# An antibody Fv against a glutaredoxin family protein

The target, a glutaredoxin family protein from Actinomycetes: MTTVTLIGKPGCHLCEDARAVVDAVLAEFPGVGMLERSILDDPALHERYWDEIPVVMIDDAVHTIYRVDADRLRAALAAAQA

The starting Fv, numbered sequentially along each chain: VH: QVQLQESGPGLVAPSQSLSITCTVSGFSLSYFEVNWVRQPPGKGLEWLGMILSIMPDSYNSALKSRLSISKDNSKSQVFLKMNSLHTDDTARYYCARDADEENEYWGQGTTVTVSS VL: DIVLTQSPASLSASVGETVTITCRASGNGGDHVAWYQQKQGKSPQLLVYYYDRLYDGVPSRFSGSGSGTQYSLKINSLQPDDFGSYYCQHDYKGRSTFGGGTKLEIK

Folding the sequences together gives this model.
């Protein structure tokens, strides 16, 4: 099962923007899971990503940081399910 | 409701130290960064520094030797201390909540005058 | 540290005009650029974050743009309430810098 992971933190407006795009795209892909993580909850995530949030992953690979382009995400998810 | 309120001494003599308290409500200092910014009369904004317990403290390079920022999470307070004051340190001092590299909520500011 | 050069330092314009304020960074430190409006005697208010994202509740006649080292704030169809001072801010690796400001006055 393909999973999209959003790594961010509470109060991050850019993270909220990314979530809105991911949610809209995932409505088109009902078989794809969604997971959220916070850098405040995991020291390893904090060390790795503190200045790069939001991070959007597809499974174990980083898809993008900072900004999510809906067309790029859509294409990546279609390819993952091919 | 997010609020920040600065409280400072008003008037301070040169060579003395400045202490300003930022009291916050509506959010946790464990999760949000607080920045200090000052504005001399008729001039622009100058960033002083930032504090969050899970990140290195960050200070304006020109002021670093005179400046310290600390907090008390249980009292919801952030503290700014500046030593060896000059008349050029006369300004309105603000605290602001940083939400991932932007200052969304600001206090009203407190004016500090450095004069004999 | 990144130095932000904001221009113009002052600007006179009439209600209904469109104006653009620019901010240039001395080096490439990413696109964490914010724009603030400050009315006389008041605290700054956030307008734009991450160079082109409009903060909630800010009128859509405000817009941000740019990338690399060059950033702009555009105000379409100026309203009386838009006069005041404007500041850009760049944030990189926990260090922040403000531009020098732009005073926008009614003509």
């Amino acid at each position: 099962m393909t999973t999209v992971t959003l790594i961010g933190k509470p109060g991050c407006h850019l993270c909220e923007d990314a979530r809105a795009v991911v949610d809209a795209v995932l409505a088109e892909f009902p078989g794809v899971g969604m997971l959220e993580r916070s850098i405040l909850d995991d020291p390893a995530l904090h060390e790795r990503y503190w200045d790069e949030i939001p991070v959007v992953m597809i499974d174990d690979a980083v898809h993008t940081i900072y900004r999510v382009d809906a067309d790029r995400l859509r294409a990546a998810l279609a390819a993952a399910q091919a | 409701q997010v609020q920040l309120q600065e409280s400072g001494p008003g008037l301070v003599a040169p060579s003395q130290s400045l202490s300003i308290t930022c009291t916050v409500s509506g959010f946790s200092l464990s999760y949000f960064e607080v920045n200090w910014v000052r504005q001399p009369p008729g001039k622009g904004l100058e960033w002083l520094g930032m504090i969050l317990s899970i990140m290195p403290d960050s200070y304006n390079s020109a002021l670093k030797s005179r400046l310290s920022i600390s907090k008390d999470n249980s009292k919801s307070q952030v503290f700014l201390k500046m030593n060896s004051l000059h008349t050029d340190d006369t300004a309105r001092y603000y605290c602001a909540r940083d939400a991932d590299e932007e200052n969304e909520y600001w206090g009203q500011g407190t004016t500090v005058t450095v004069s004999s | 540290d990144i130095v932000l050069t904001q221009s113009p330092a002052s600007l006179s314009a009439s209600v209904g005009e469109t104006v653009t304020i620019t901010c240039r960074a001395s080096g490439n430190g990413g696109d964490h650029v914010a724009w603030y409006q400050q009315k006389q005697g008041k605290s700054p208010q956030l307008l734009v974050y991450y160079y082109d994202r409009l903060y909630d509740g800010v009128p859509s006649r405000f817009s941000g743009s740019g990338s690399g080292t060059q950033y702009s704030l555009k105000i379409n169809s100026l309203q009386p309430d838009d006069f005041g001072s404007y500041y850009c801010q760049h944030d990189y690796k926990g260090r922040s810098t403000f531009g020098g400001g732009t005073k926008l006055e009614i003509k």

All structures and binding effects described here are inferred by computation rather than observed.

## The light-chain loops

The variant light Asp52Met/Lys93Gly/Gly94Arg is predicted to bind far worse than the parent sequence, initially the starting Fv. It yields no reliable model of the complex. In the parent, light Asp52 pairs with target Arg67 and light Lys93 with target Asp51, while light Gly94 grazes target Trp50. Removing both salt bridges may be the cause, but the three replacements cannot be separated.

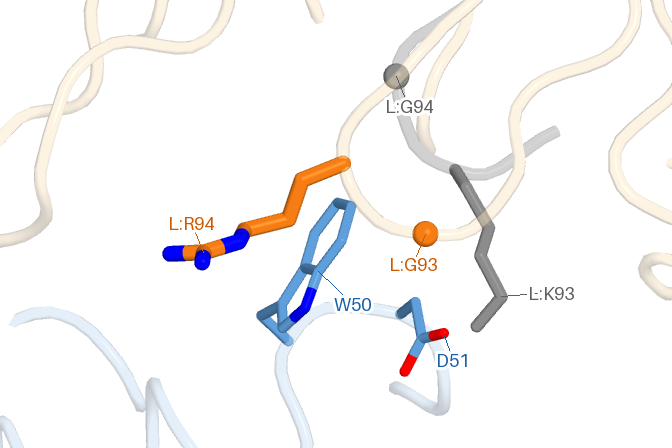
Light Gly94Arg and Lys93Gly near target Trp50 and Asp51, with old side chains gray, new ones orange and target residues blue. These views use one predicted model apiece and draw its polar contacts as dashes; only those that persist from model to model count as bonds in the text.

Light Tyr49Asp/Tyr51Phe/Tyr55Phe also scores far below the parent sequence, with no dependable binding geometry. Light Tyr49, a framework residue, normally lies against target His13 and Leu14 and hydrogen-bonds to target Asp17. Aspartate would remove the ring and bring like charges together. That seems more disruptive than taking hydroxyls from light Tyr51, which brushes target Arg67, and light Tyr55, which rests on target His13.

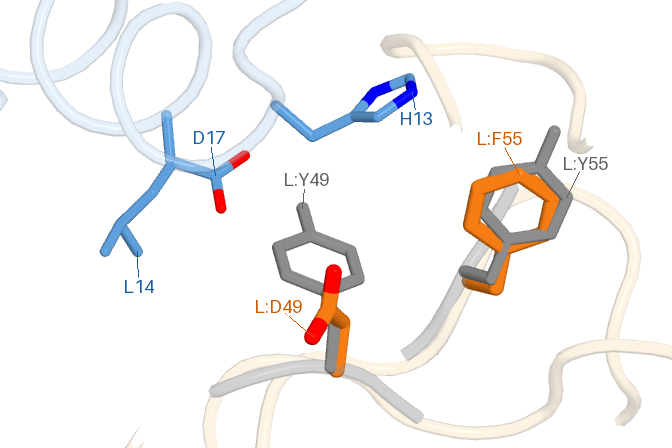
Light Tyr49Asp and Tyr55Phe, laid onto the parent's pose, with target His13, Leu14 and Asp17.

## Around target Leu14 and Tyr66

Light Tyr50Asp, in CDR-L2, is expected to hurt. The tyrosine packs against target Leu14 and Tyr66. Aspartate keeps the Leu14 contact and gains a salt bridge and a backbone hydrogen bond to target Arg67, but loses Tyr66. The new polar bonds apparently do not repay the loss of an aromatic surface.

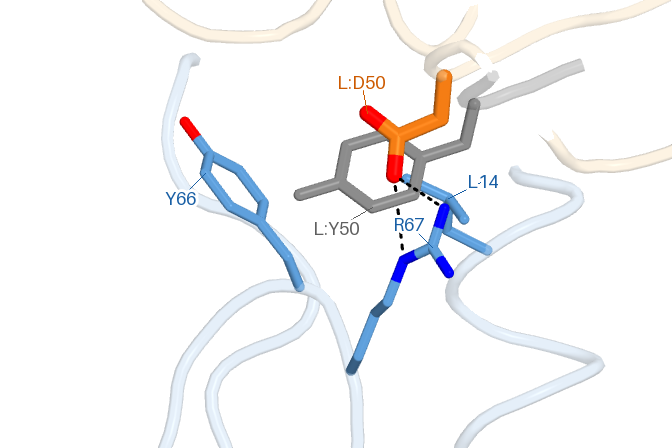
Light Tyr50Asp with target Leu14, Tyr66 and Arg67.

In CDR-L1, light His32Met leaves predicted binding about the same. Histidine contacts target Tyr66, whereas the flexible, nonpolar methionine also reaches target Leu14. Heavy Asp100 meanwhile trades contact with target Ile53 for hydrogen bonds to the backbone of target His13 and Leu14. These shifts bring no net advantage, and the parent sequence stays.

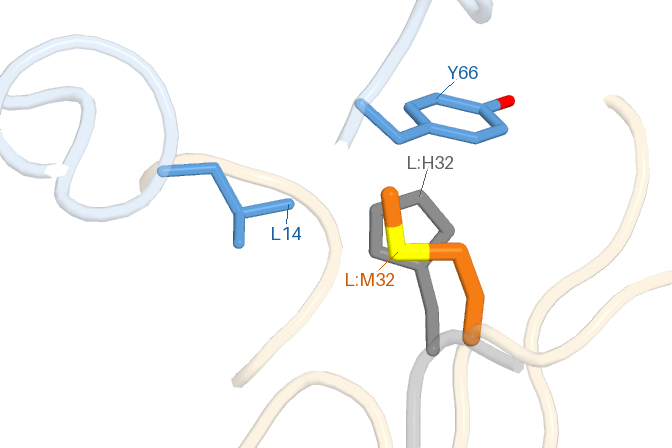
Light His32Met with target Leu14 and Tyr66.

## CDR-H3 and the helix at target His13

The calculation strongly disfavors heavy Glu102Gln/Glu104His with light Tyr49Leu, and cannot settle on a pose. All three original residues meet target His13: heavy Glu102 marginally, heavy Glu104 through a hydrogen bond and packing, and light Tyr49 through packing. Losing the Glu104 carboxylate or the flat ring at light 49 could each undermine this site.

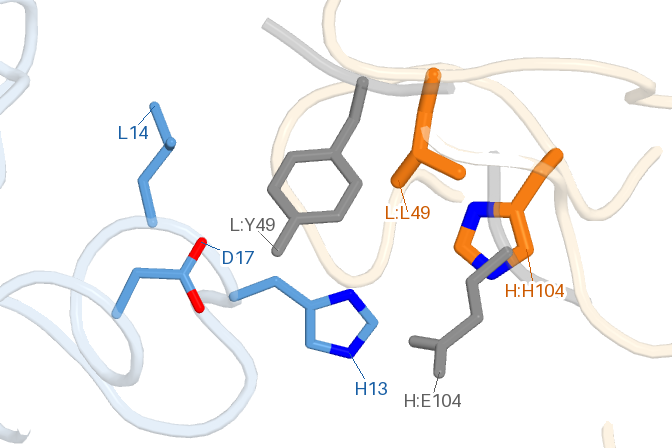
Light Tyr49Leu and heavy Glu104His with target His13, Leu14 and Asp17.

Heavy Asp100Ser with light Tyr49Asp/Tyr51Phe is expected to be a much weaker binder, again without a credible pose. Heavy Asp100 sits against target Lys9, Cys12 and Ile53, where serine offers less reach and no charge. Both light-chain replacements appeared in an earlier unfavorable variant, so the cost of serine itself is unknown.

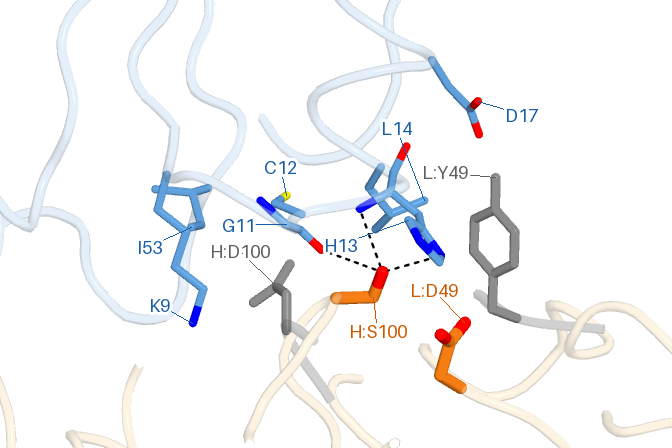
Heavy Asp100Ser and light Tyr49Asp with target Lys9, Cys12, His13, Leu14 and Asp17.

## Light position 50 and target Arg67

Light Tyr50Arg is predicted to bind far worse, and the complex cannot be modelled with confidence. Arginine would put a positive charge on the hydrophobic patch of target Leu14 and Tyr66, close to target Arg67. Repulsion may explain why it fares worse than aspartate, which can pair with that residue.

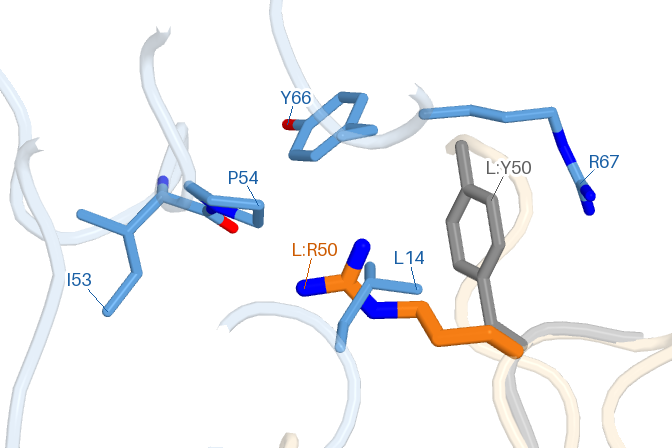
Light Tyr50Arg, laid onto the parent's pose, with target Leu14, Tyr66 and Arg67.

With light Tyr50Phe, the prediction is essentially unchanged, and the parent sequence is retained. Phenylalanine preserves packing on target Leu14 and Tyr66 and adds packing and a backbone hydrogen bond to target Arg67, although light His32 loses its Tyr66 contact. Together, the replacements at light 50 suggest that the ring matters and the hydroxyl is dispensable.

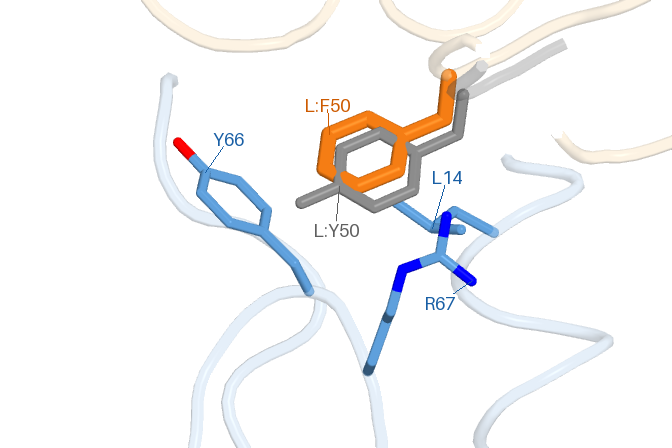
Light Tyr50Phe with target Leu14, Tyr66 and Arg67.

## The heavy-chain loops at target Leu40

Heavy Tyr31Thr/Ile54Leu with light Lys93Asn scores about level with the parent sequence and is not adopted. Heavy 31 shifts its contact from target Leu40 to Pro10, while leucine at heavy 54 covers target Leu40 and His46 as isoleucine does. Light Asn93 gives up the salt bridge to target Asp51 and only skims target Trp50, so that bridge appears nonessential here.

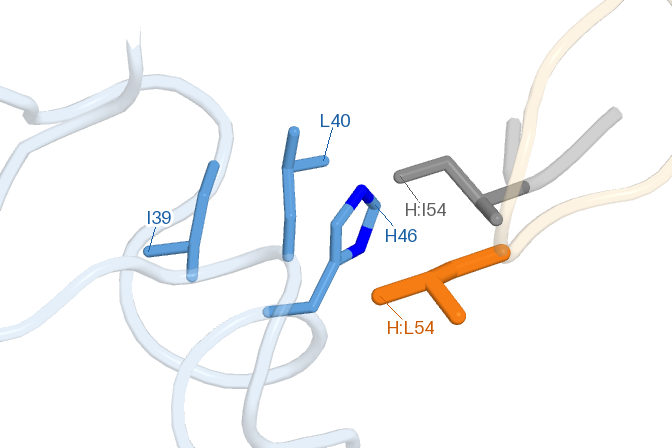
Heavy Ile54Leu with target Ile39, Leu40 and His46.

Heavy Tyr31Ser/Phe32Tyr/Ile54Leu is likewise expected to make little difference and is set aside. The small serine nearly loses touch with target Leu40, but heavy Leu54 still packs there and on target His46. Heavy Tyr32 lies over target Pro10 and Gly11 as phenylalanine does. CDR-H1 thus seems to tolerate a smaller residue at 31 and an added hydroxyl at 32.

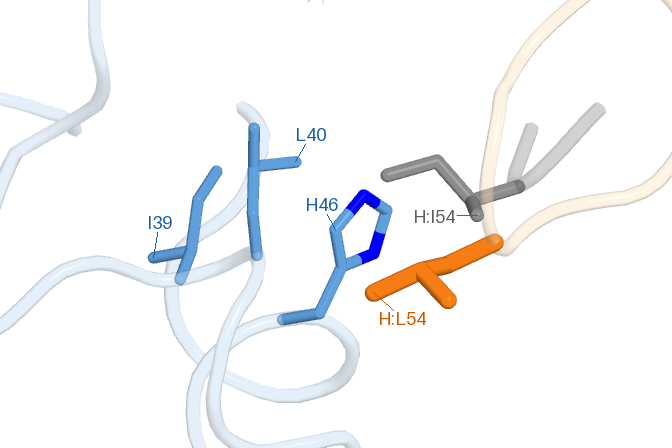
Heavy Ile54Leu with target Ile39, Leu40 and His46.

## The light framework at target Asp17

Light Tyr49Phe is expected to help greatly and becomes the parent sequence. The ring still packs on target His13 and Leu14, but the hydrogen bond to target Asp17 disappears, and light Arg53 loses packing on target Leu14 and Asp17. Heavy Asp100 leaves target Ile53 and hydrogen-bonds to the backbone of His13 and Leu14, at the start of a helix, where exposed amides suit a carboxylate.

Those backbone bonds also appear with light His32Met, without benefit, so they cannot be the whole explanation. Possibly the tyrosine hydroxyl costs more to strip of water than its bond returns, or it constrains how the ring sits.

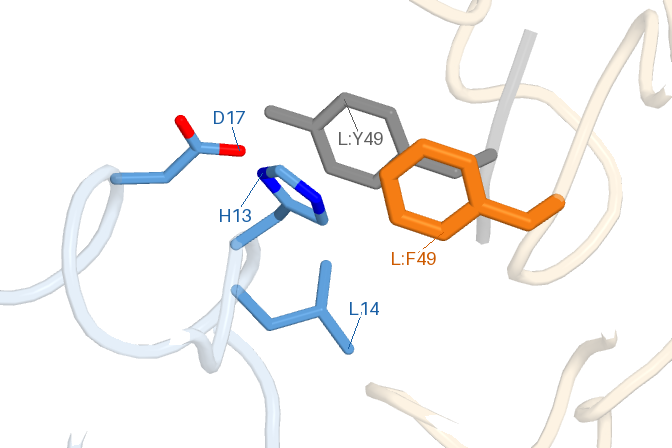
Light Tyr49Phe with target His13, Leu14 and Asp17.

## Around target His46 and Trp50

Heavy Leu52Thr/Pro56Leu with light Gly94Arg is predicted to bind better and is carried forward. Neither CDR-H2 position holds a steady target contact before or after. In CDR-L3, Arg94 packs on target Trp50, which glycine hardly reaches, and a guanidinium group is well suited to an indole ring. Heavy Ala99 gains a backbone hydrogen bond to target Lys9, while heavy Met55 and light His32 lose packing on target His46 and Tyr66, respectively. Arginine is a plausible contributor, though indirect effects of the heavy-chain replacements cannot be excluded.

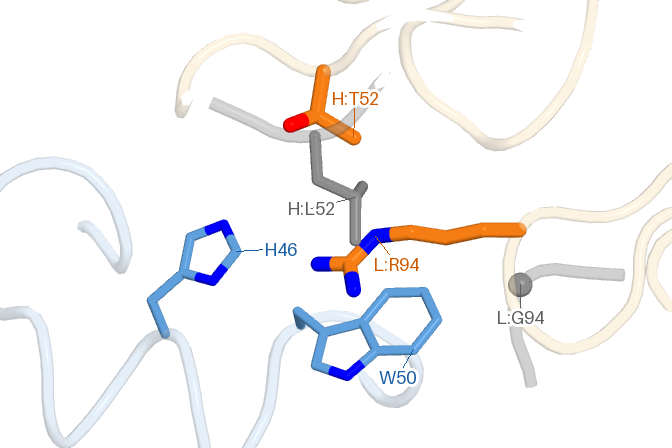
Light Gly94Arg and heavy Leu52Thr with target His46 and Trp50.

## Target Asp17, Pro10 and Leu40

Heavy Ser30Thr/Ser53Ala with light Phe49Tyr scores far below the new parent sequence. Both heavy positions remain at the fringe of target Leu40. Light Tyr49 restores the hydrogen bond to target Asp17, and light His32 regains target Tyr66. Despite these added contacts, the returning hydroxyl is the likeliest cause, since its removal alone was so favorable.

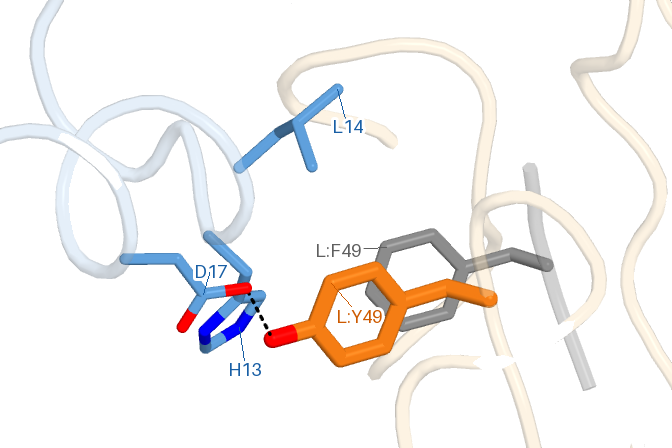
Light Phe49Tyr with target His13, Leu14 and Asp17.

Heavy Phe32His/Ile54Leu with light Lys93Asn is strongly disfavored by the calculation, which finds no trustworthy pose. In the parent sequence, heavy Phe32 covers target Pro10 and Gly11, heavy Ile54 contacts target His46, and light Lys93 pairs with target Asp51. The latter two replacements were tolerated together on an earlier parent. Suspicion therefore falls on histidine, whose smaller, more polar ring may cover the proline and glycine poorly.

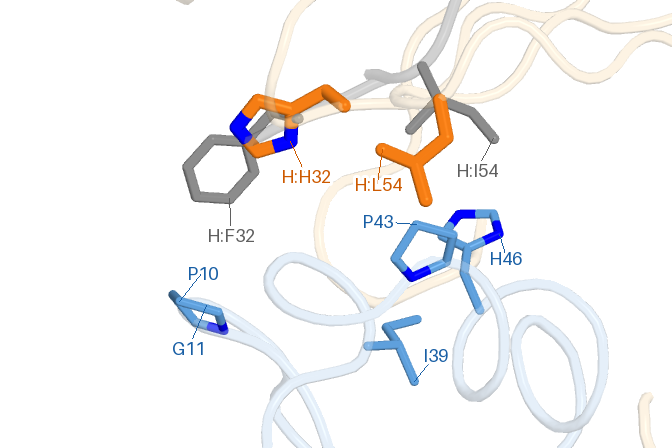
Heavy Ile54Leu and Phe32His with target Pro10, Gly11, Ile39, Pro43 and His46.

Heavy Ser53Ala/Ile54Leu with light His32Met is expected to be a stronger binder and replaces the parent sequence. Heavy Leu54 spans target Leu40 and His46, where isoleucine in this parent reaches only His46. Heavy Ala53 lightly touches both, and light Met32 firms up a faint contact with target Tyr66.

Elsewhere, heavy Met50 meets target Trp50, heavy Thr52 hydrogen-bonds to target His46, and heavy Tyr31 takes over from Ala99 in the backbone bond to target Lys9. Light Lys93 loses its salt bridge. Leu54 and Met32 each appeared in neutral variants earlier, so the gain may depend on the combination or the altered parent.

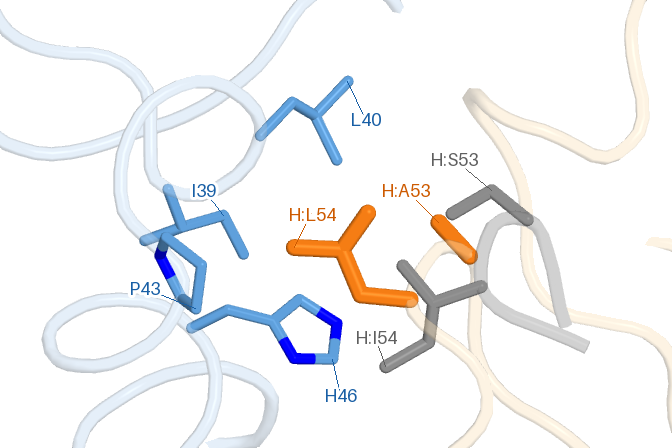
Heavy Ile54Leu and Ser53Ala with target Ile39, Leu40, Pro43 and His46.

## The interface as a whole

This last variant is the best overall, with a confidently modelled interface and much stronger predicted binding than the start. It carries heavy Leu52Thr/Ser53Ala/Ile54Leu/Pro56Leu and light His32Met/Tyr49Phe/Gly94Arg.

Its sequence: VH: QVQLQESGPGLVAPSQSLSITCTVSGFSLSYFEVNWVRQPPGKGLEWLGMITALMLDSYNSALKSRLSISKDNSKSQVFLKMNSLHTDDTARYYCARDADEENEYWGQGTTVTVSS VL: DIVLTQSPASLSASVGETVTITCRASGNGGDMVAWYQQKQGKSPQLLVFYYDRLYDGVPSRFSGSGSGTQYSLKINSLQPDDFGSYYCQHDYKRRSTFGGGTKLEIK

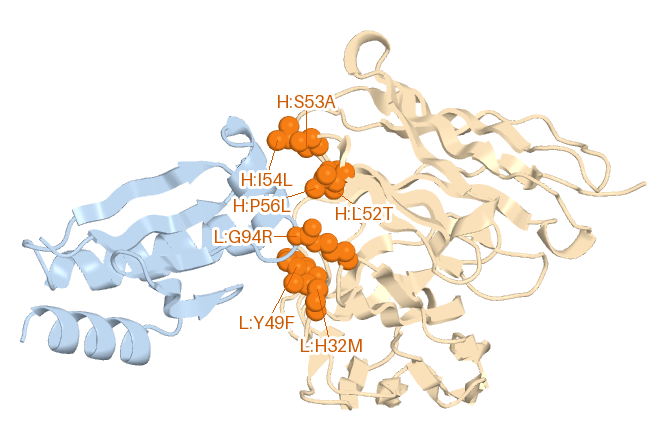
The final complex, with the target pale blue, the binder pale orange and side chains that differ from the start as orange spheres.

The predictions favor aromatic rings at three positions: phenylalanine at light 49 against target His13 and Leu14, tyrosine or phenylalanine at light 50 against target Leu14 and Tyr66, and probably either of those at heavy 32 over target Gly11. In combination, they also favor nonpolar side chains at heavy 54, on target Leu40 and His46, and at light 32, on target Tyr66. Heavy Thr52 and Leu56 add contacts to target His46, and light Arg94 packs on target Trp50 and pairs with Asp51.

The favored model keeps acidic residues at heavy 33, facing target Lys9, at heavy 100 and 104, around target His13, and at light 52, facing target Arg67. Light Arg53 pairs with target Asp17. None of these is tested by a single replacement.

The calculations argue against a hydroxyl at light 49 and either charge at light 50 and, less directly, against aspartate or leucine at light 49 and histidine at heavy 32. On this target, they favor well-placed nonpolar rings over an extra hydrogen bond or salt bridge at the Leu14 patch.